The surface that the binder covered was a patchwork of strands, loops and helix, with aromatic side chains among acidic ones. It belonged to our target, a SEC-C motif-containing protein from Actinomycetes, or possibly one domain of it. The binder was a nanobody. Every structure and binding effect here was inferred by computation, and none was observed in an experiment.

The target sequence: MHRGEETAETAVRLMRSRFSAFAVEDEAYLLATWHPATRPERIGFDDGTRWTRLEVVRTEGGGPEDDRGLVEFRAHYLAGTEPGEMHEVSRFVRHDGRWVYVRGKVS

The starting nanobody: QVQLQESGGGLVQPGGSLRLSCAASGFTIRDYLMRWYRQAPGEEREFVAFIKPGSDTTNYADSVKGRFTISRDNGKNTLYLQMNSLKPEDTAVYFCVAIYGMEVLSWGQGTQVTVSS

In silico complex, binder last:
Amino acid sequence: MHRGEETAETAVRLMRSRFSAFAVEDEAYLLATWHPATRPERIGFDDGTRWTRLEVVRTEGGGPEDDRGLVEFRAHYLAGTEPGEMHEVSRFVRHDGRWVYVRGKVS
Amino acid sequence: QVQLQESGGGLVQPGGSLRLSCAASGFTIRDYLMRWYRQAPGEEREFVAFIKPGSDTTNYADSVKGRFTISRDNGKNTLYLQMNSLKPEDTAVYFCVAIYGMEVLSWGQGTQVTVSS
């Protein structure tokens, strides 16, 4: 992420940047893009998982003119050499003019 | 208060069997990706097996496939690892972990498994 160019225009853009941050375990970026009301003190990274690809399934809202959005995605990973996927619907809102992650529902 | 507690480790001869348990409190294991990891002295943590939330879909590292079985009992809120045909290279501390989405919710404290003559 480039300083000054990291403000996501859409919820999907934020989700993609956060996925990348999980893949490189960038805790500072993840906490900075998390809504303060739901933000954890620390992030537990799963060092046995290598995140490989984000598949955006659908979105609701989250556009440049919106203040709320949902992103449904599958995050693909390797656990050792074994492929797997995680499915989530993540909720995003604007907070102080910036998109932030609020919470997700895994299914 | 979220906690995971492993038990069932011990000393066993090569070819033997052990069953590890991981009791969960403070959350329902049915809703979480549950994994076993292991770590031998001086080595990095190694993936062993996982079981997906909501289903019995499982996955295993190649090194344990066909010998180990991961399962859970939602009624007892407990994750299991049945380990058969144990080998000296299976010697490690075994940890269970609960994962929600891309984040670890909790790690267990670990239980020692030693496979030796």
């Amino acid at each position: 992420m480039h300083r000054g160019e990291e403000t996501a225009e859409t919820a999907v853009r934020l989700m993609r940047s956060r996925f990348s941050a999980f893949a490189v375990e960038d805790e500072a970026y993840l906490l900075a893009t998390w809504h303060p009301a739901t933000r954890p003190e620390r992030i537990g990274f799963d060092d046995g998982t290598r995140w490989t690809r984000l598949e955006v399934v659908r979105t609701e809202g989250g556009g440049p003119e919106d203040d709320r959005g949902l992103v449904e995605f599958r995050a693909h990973y390797l656990a050792g050499t074994e492929p797997g996927e995680m499915h989530e619907v993540s909720r995003f809102v604007r907070h102080d003019g910036r998109w932030v992650y609020v919470r997700g529902k895994v299914s | 208060q979220v906690q995971l507690q492993e038990s069932g480790g011990g000393l066993v001869q090569p070819g033997g069997s052990l069953r590890l348990s991981c009791a969960a409190s403070g959350f329902t294991i049915r809703d979480y990706l549950m994994r076993w990891y292991r770590q031998a002295p001086g080595e990095e943590r190694e993936f062993v097996a996982f079981i997906k939330p909501g289903s019995d879909t499982t996955n295993y590292a190649d090194s344990v496939k066909g010998r180990f079985t991961i399962s859970r009992d939602n009624g007892k809120n407990t994750l299991y690892l049945q380990m058969n045909s144990l080998k000296p290279e299976d010697t490690a501390v075994y940890f269970c972990v609960a994962i929600y989405g891309m984040e670890v919710l909790s790690w267990g404290q670990g239980t020692q498994v030693t496979v030796s003559s």

Numbering runs sequentially along each chain and follows no antibody scheme. At the start, the nanobody's CDR3 lay against the target's aromatic residues, CDR1 reached the target's Asp46, and CDR2 and the framework covered the region around the target's Ala79 and Glu82. Each substitution was made in the nanobody, on the best design so far.

## Lys52 to Arg

We began in CDR2 with Lys52 to Arg, where the lysine only grazed the target's Glu85. Predicted binding was better than that of the starting design. Arginine rested against Glu85 and hydrogen-bonded to its backbone, probably helped by its longer reach. This became the best design so far.

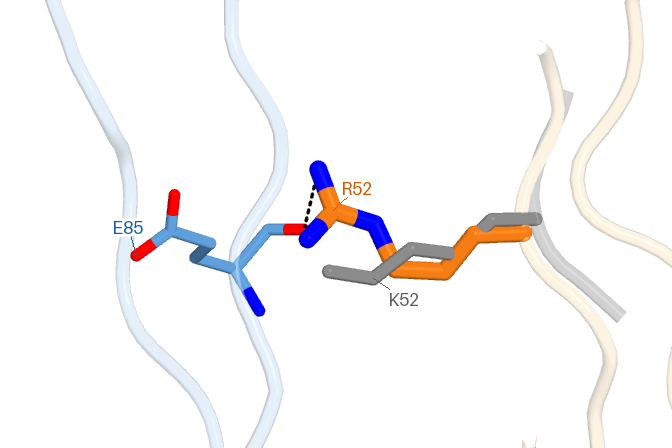
Lys52 to Arg beside the target's Glu85, with the old side chain gray, the new one orange and target residues blue. Only one of the repeated predictions is pictured each time, with dashes for its possible hydrogen bonds; only those that persist from model to model count as bonds in the text.

## Arg52 to Leu

Arg52 to Leu replaced the side chain bonded to the target's Glu85. According to the prediction, this variant bound worse than the best design so far. Leucine, which has no polar tip, found no lasting contact. The nanobody's Tyr37 also lost its bond to the target's Gly48, and its Phe50 left the target's Tyr77 and Ala79.

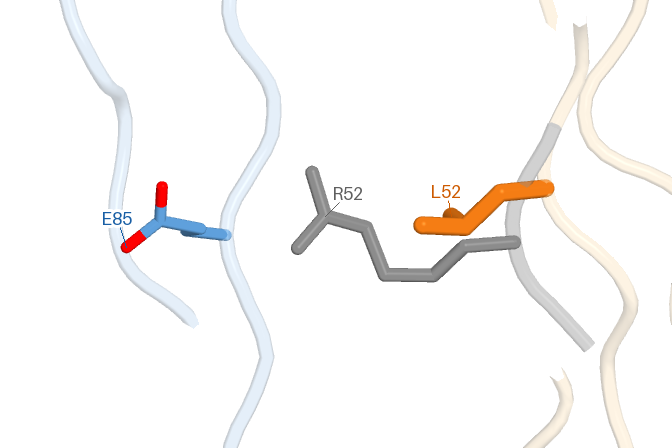
Arg52 to Leu, with the target's Glu85.

## Arg52 to Gly

Arg52 to Gly removed that same link to the target's Glu85. For predicted binding, this was harmful. Glycine made no stable contact, suggesting that the position needed a side chain able to reach across and hydrogen-bond. Arg52 stayed.

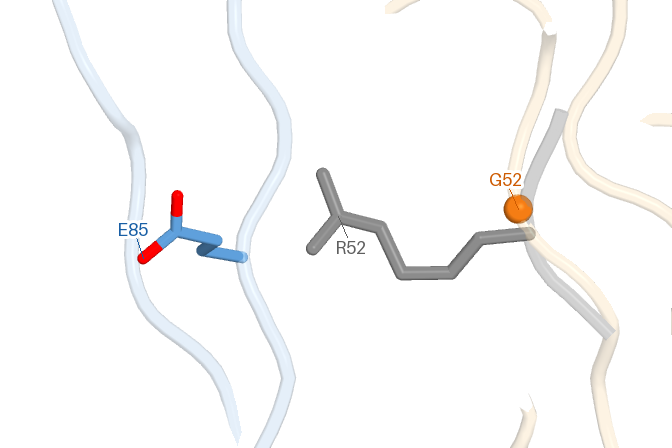
Arg52 to Gly, with the target's Glu85.

## Arg35 to Val, Phe50 to Leu

This design combined Arg35 to Val in CDR1 with Phe50 to Leu in CDR2. On the target, the arginine had formed a salt bridge with Asp46 and a hydrogen bond with Thr49, while the phenylalanine lay against Tyr77 and Ala79. The pair was computed to be highly detrimental, and the nanobody could not be placed reliably. Losing the charge, the ring or both could have been responsible.

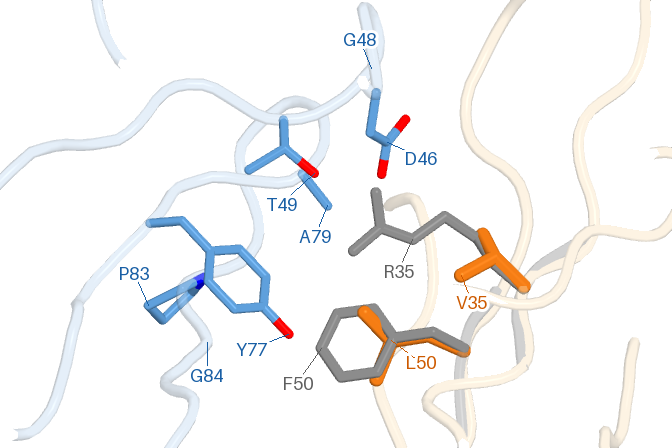
Arg35 to Val and Phe50 to Leu laid onto the earlier design's pose, near the target's Asp46, Thr49, Tyr77 and Ala79.

## Leu33 to Glu, Phe50 to Thr

Next came Leu33 to Glu in CDR1, with Phe50 to Thr. The leucine had brushed the target's Tyr77, and the phenylalanine had covered Tyr77 and Ala79. Affinity was expected to stay about where it was. Glu33 hydrogen-bonded to Tyr77, but Thr50 held no contact, and the nanobody's Tyr37 lost its bond to the target's Gly48. Gains and losses may have cancelled, and the pair was not kept.

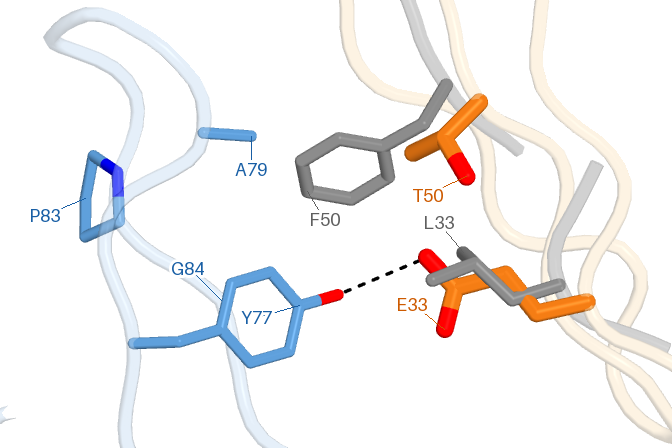
Leu33 to Glu and Phe50 to Thr, near the target's Tyr77 and Ala79.

## Arg35 to His

Arg35 to His changed the partner of the target's Asp46 and Thr49. Modelled binding was worse than that of the best design so far. Histidine only skimmed those residues and nearby Tyr77, and the nanobody's Glu103 came off the target's Phe22. Shorter and mostly uncharged, histidine probably could not sustain the salt bridge.

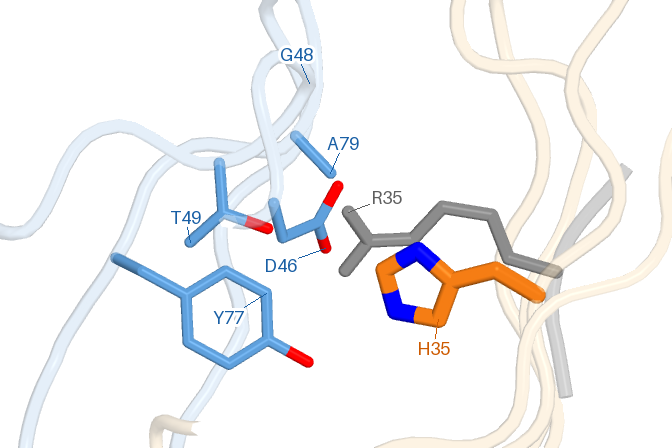
Arg35 to His, near the target's Asp46, Thr49 and Tyr77.

## Met102 to Thr

Moving to CDR3, we came to Met102 to Thr. The methionine had nestled against the target's Phe22, Trp51 and Phe73. The prediction had this variant binding far worse than the best design so far. No dependable placement emerged, presumably because short, polar threonine could not fill the space among those rings.

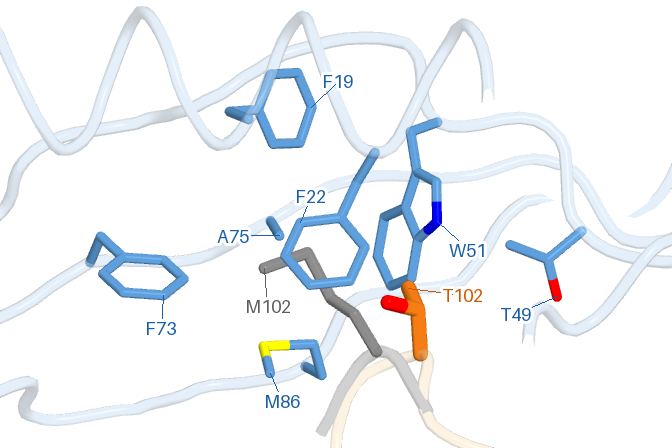
Met102 to Thr laid onto the earlier design's pose, near the target's Phe22, Trp51 and Phe73.

## Val104 to Phe

Val104 to Phe altered a CDR3 residue that sat against the target's Gly44 and Asp46 and shared a backbone-to-backbone hydrogen bond with Gly44. For computed binding, the substitution was very harmful. The arrangement of the complex became uncertain, perhaps because a ring was too bulky where the backbones came so close.

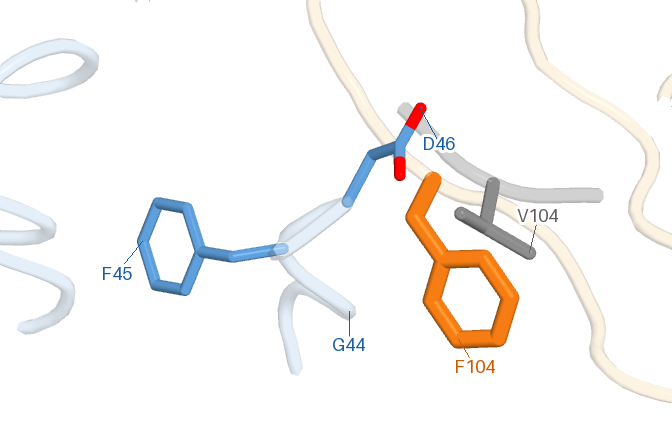
Val104 to Phe, with the target's Gly44, Phe45 and Asp46.

## Tyr100 to Glu, Gly101 to Ser

Tyr100 to Glu came together with Gly101 to Ser, both in CDR3. The tyrosine had leaned on the target's Val106 and bonded to its backbone, while the glycine lightly touched Trp51, Met86, Glu88 and Val106. The combination was predicted to be detrimental. Ser101 gained a hydrogen bond to the target's Glu88, but Glu100 found no steady partner, and contacts shifted elsewhere. Losing the tyrosine may have outweighed the new bond, though neither substitution was tested alone.

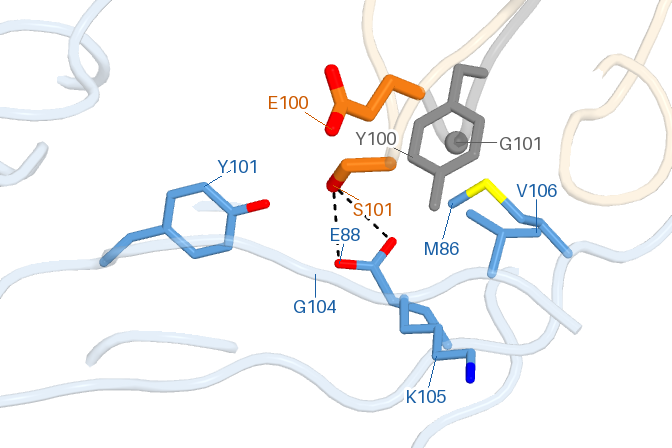
Tyr100 to Glu and Gly101 to Ser, near the target's Glu88 and Val106.

## Val104 to Ile

Val104 to Ile added one carbon beside the target's Gly44 and Asp46. With it, affinity was expected to decrease. Isoleucine kept the backbone bond to Gly44, but its packing moved from Gly44 to Phe45, and the nanobody's Ile99 lost touch with Asp46. Together with the phenylalanine result, this suggested little room beyond valine.

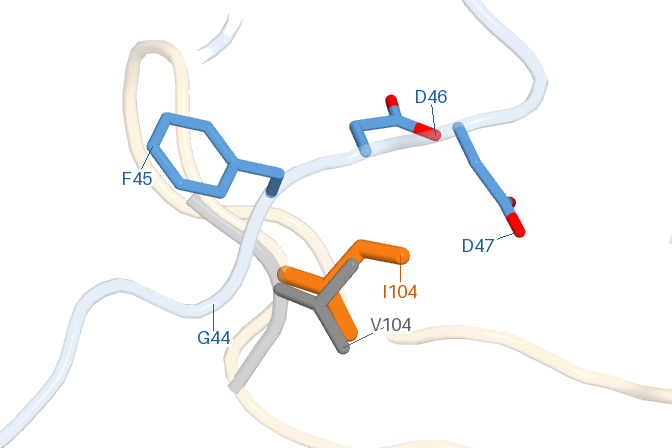
Val104 to Ile, with the target's Gly44, Phe45, Asp46 and Asp47.

## Leu33 to Ile

Leu33 to Ile reshaped a side chain that scarcely met the target's Tyr77. Predicted binding fell below that of the best design so far. Isoleucine touched Tyr77 just as faintly, so the contacts did not explain the loss.

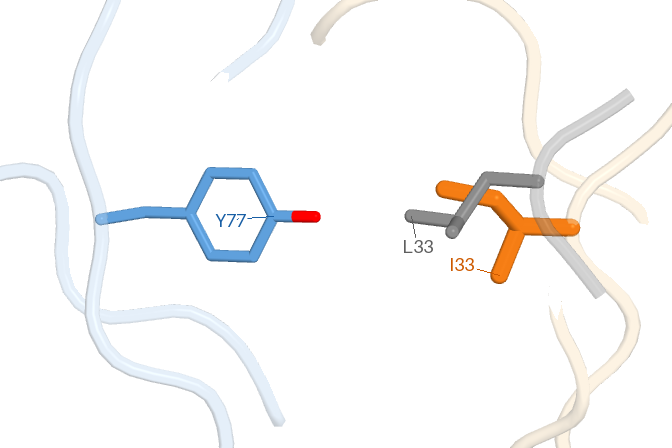
Leu33 to Ile, with the target's Tyr77.

## Ile99 to Ser, Met102 to Phe

Back in CDR3, Ile99 to Ser was paired with Met102 to Phe. The isoleucine had rested on the target's Asp46, and the methionine on Phe22, Trp51 and Phe73. According to the prediction, the variant bound far worse than the best design so far. It had no reliable placement. A rigid ring may have fitted poorly where methionine could bend, but the serine could also have been the cause.

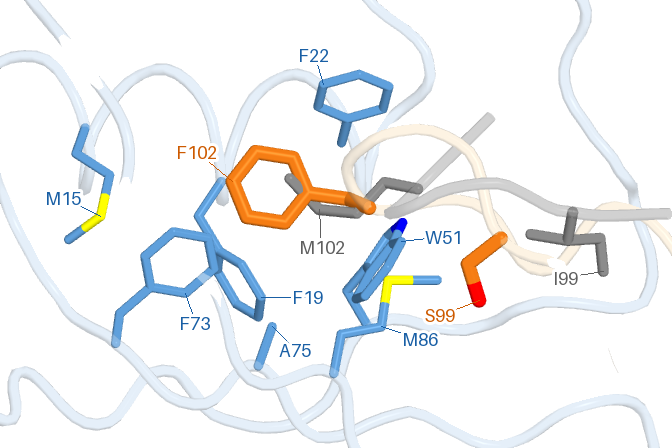
Ile99 to Ser and Met102 to Phe, with target residues including Phe22, Trp51 and Phe73.

## Ile99 to Asn, Met102 to Leu

Ile99 to Asn and Met102 to Leu changed those same contacts with the target's Asp46 and aromatic cluster. For modelled binding, this was severely harmful, and the nanobody's position was left unresolved. Leucine is hydrophobic but branched, so shape may have mattered, although its effect could not be separated from the asparagine's.

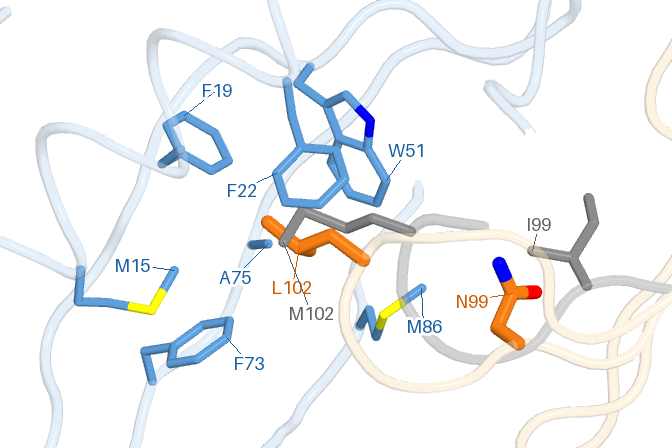
Ile99 to Asn and Met102 to Leu, with target residues including Phe22, Trp51 and Phe73.

## Met102 to Ser

Met102 to Ser changed only the residue facing the target's Phe22, Trp51 and Phe73. It was computed to be strongly detrimental, with no trustworthy complex. As with threonine, a small polar side chain probably left the hydrophobic cluster unfilled.

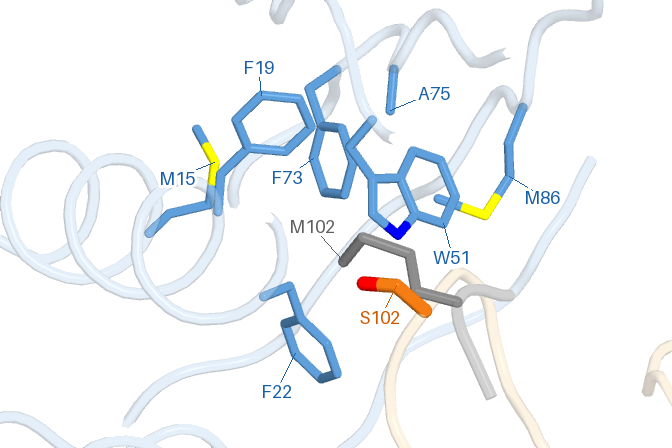
Met102 to Ser, near the target's Phe22, Trp51 and Phe73.

## Asn59 to His, Met102 to Thr

Here Asn59 to His in CDR2 accompanied Met102 to Thr. The asparagine had glanced off the target's Glu82 and Pro83, while the methionine sat among the target's aromatic rings. Affinity was expected to drop steeply. Again no convincing placement was found, and since Thr102 alone had done the same, we learned little about the histidine.

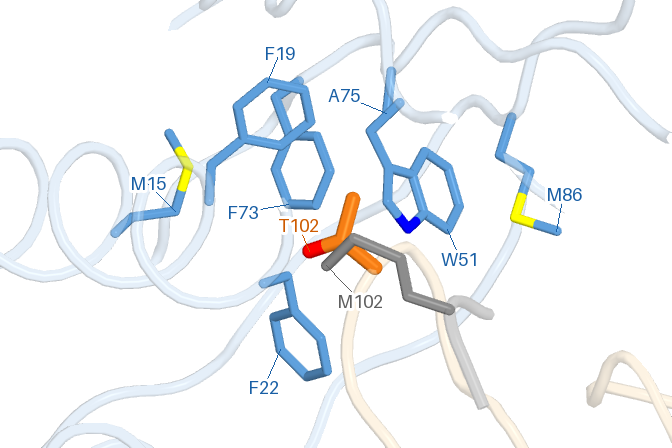
Met102 to Thr, one of this design's substitutions, near the target's Phe22, Trp51 and Phe73.

## Ile99 to Phe, Met102 to Leu

Ile99 to Phe and Met102 to Leu replaced the residues lying on the target's Asp46 and on its Phe22, Trp51 and Phe73. Predicted binding was far worse than that of the best design so far, with no clear way to seat the nanobody. Keeping both positions hydrophobic was apparently not enough, though either substitution could have been to blame.

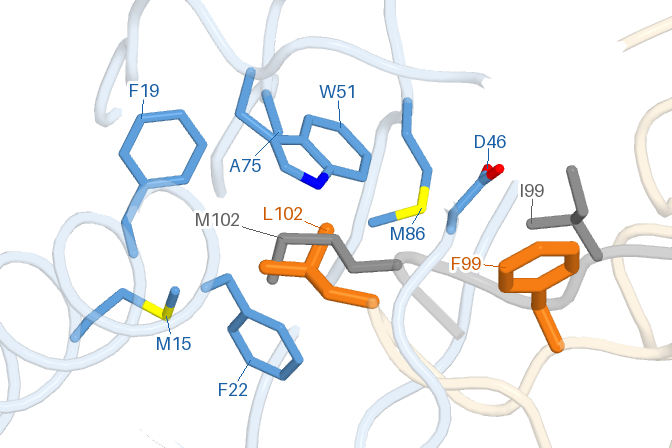
Ile99 to Phe and Met102 to Leu, near the target's Asp46, Phe22 and Trp51.

## Leu33 to Glu

Leu33 to Glu was now made alone, replacing the leucine that brushed the target's Tyr77. According to the prediction, this variant bound far better than the best design so far. Glu33 hydrogen-bonded to Tyr77, and so did the nanobody's Arg52. On the nanobody, Tyr37 and Ile99 lost their respective contacts with the target's Gly48 and Asp46.

The tyrosine's hydroxyl probably preferred a polar partner to leucine or isoleucine. The result also suggested that Phe50 to Thr had masked this gain earlier. Glu33 was carried forward with Arg52.

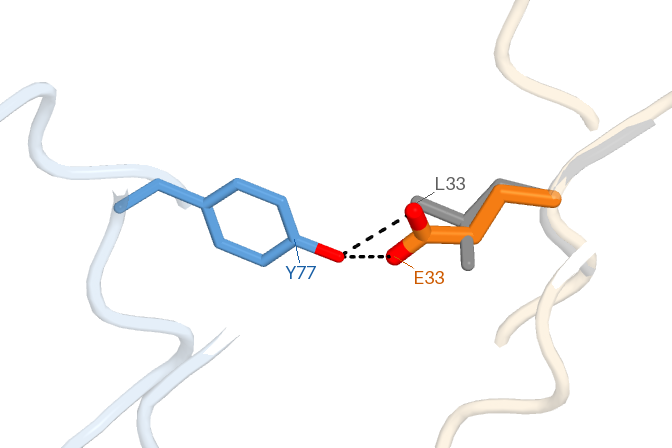
Leu33 to Glu, with the target's Tyr77.

## Arg52 to Gln, Gly54 to Asn

In CDR2, Arg52 to Gln was combined with Gly54 to Asn. The arginine had hydrogen-bonded to the target's Tyr77 and Glu85 backbone, while the glycine had no lasting contact. For predicted binding, the pair was beneficial, and both were kept. Glutamine preserved those bonds, so a positive charge seemed unnecessary, and Asn54 just reached the target's Ser107. These contacts did not clearly explain the gain, and neither substitution could be credited alone.

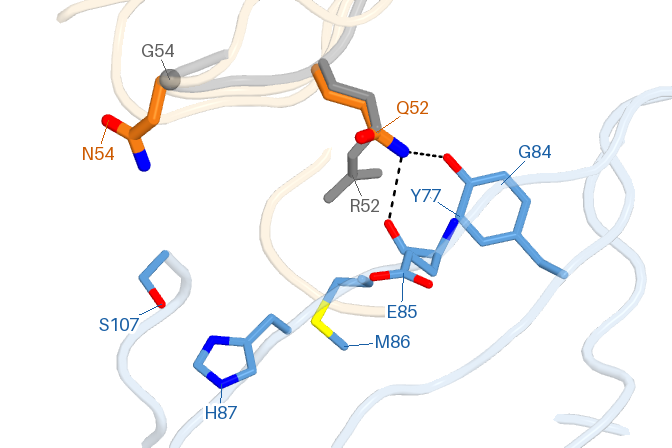
Arg52 to Gln and Gly54 to Asn, near the target's Tyr77, Glu85 and Ser107.

That left the best design overall, which differed from the start by Leu33 to Glu, Lys52 to Gln and Gly54 to Asn. It was predicted to bind far better than the starting nanobody, with a confidently modelled interface.

Its sequence: QVQLQESGGGLVQPGGSLRLSCAASGFTIRDYEMRWYRQAPGEEREFVAFIQPNSDTTNYADSVKGRFTISRDNGKNTLYLQMNSLKPEDTAVYFCVAIYGMEVLSWGQGTQVTVSS

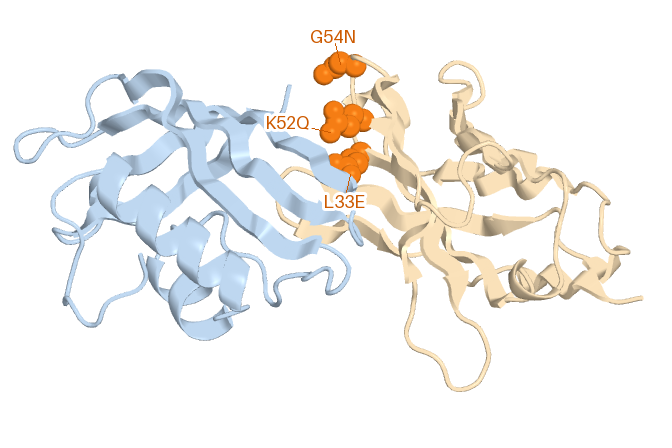
The whole final complex, with the target pale blue, the nanobody pale orange and the side chains that differ from the start as orange spheres.

So what did this target want? The predictions favored hydrogen-bonding partners for its Tyr77 and Glu85 backbone: glutamate at nanobody position 33, and a long polar side chain at 52, either arginine or, alongside Asn54, glutamine. They favored Arg35 for the target's Asp46 and Thr49, and apparently the ring of Phe50 over its Tyr77 and Ala79.

In CDR3, they favored the flexible, hydrophobic Met102 against the target's Phe19, Phe22, Trp51 and Met86, and compact Val104 against its Gly44. Tyr100 on the target's Val106 also seemed worth keeping, though it was never changed alone. The framework's Tyr37, Phe47 and Lys65 made contacts too, but were never varied.

The predictions disfavored leucine or glycine at 52, isoleucine at 33, histidine at 35, larger side chains at 104, and above all small polar ones at 102. Every design that gave up Met102, alone or in a pair, was predicted to bind far worse.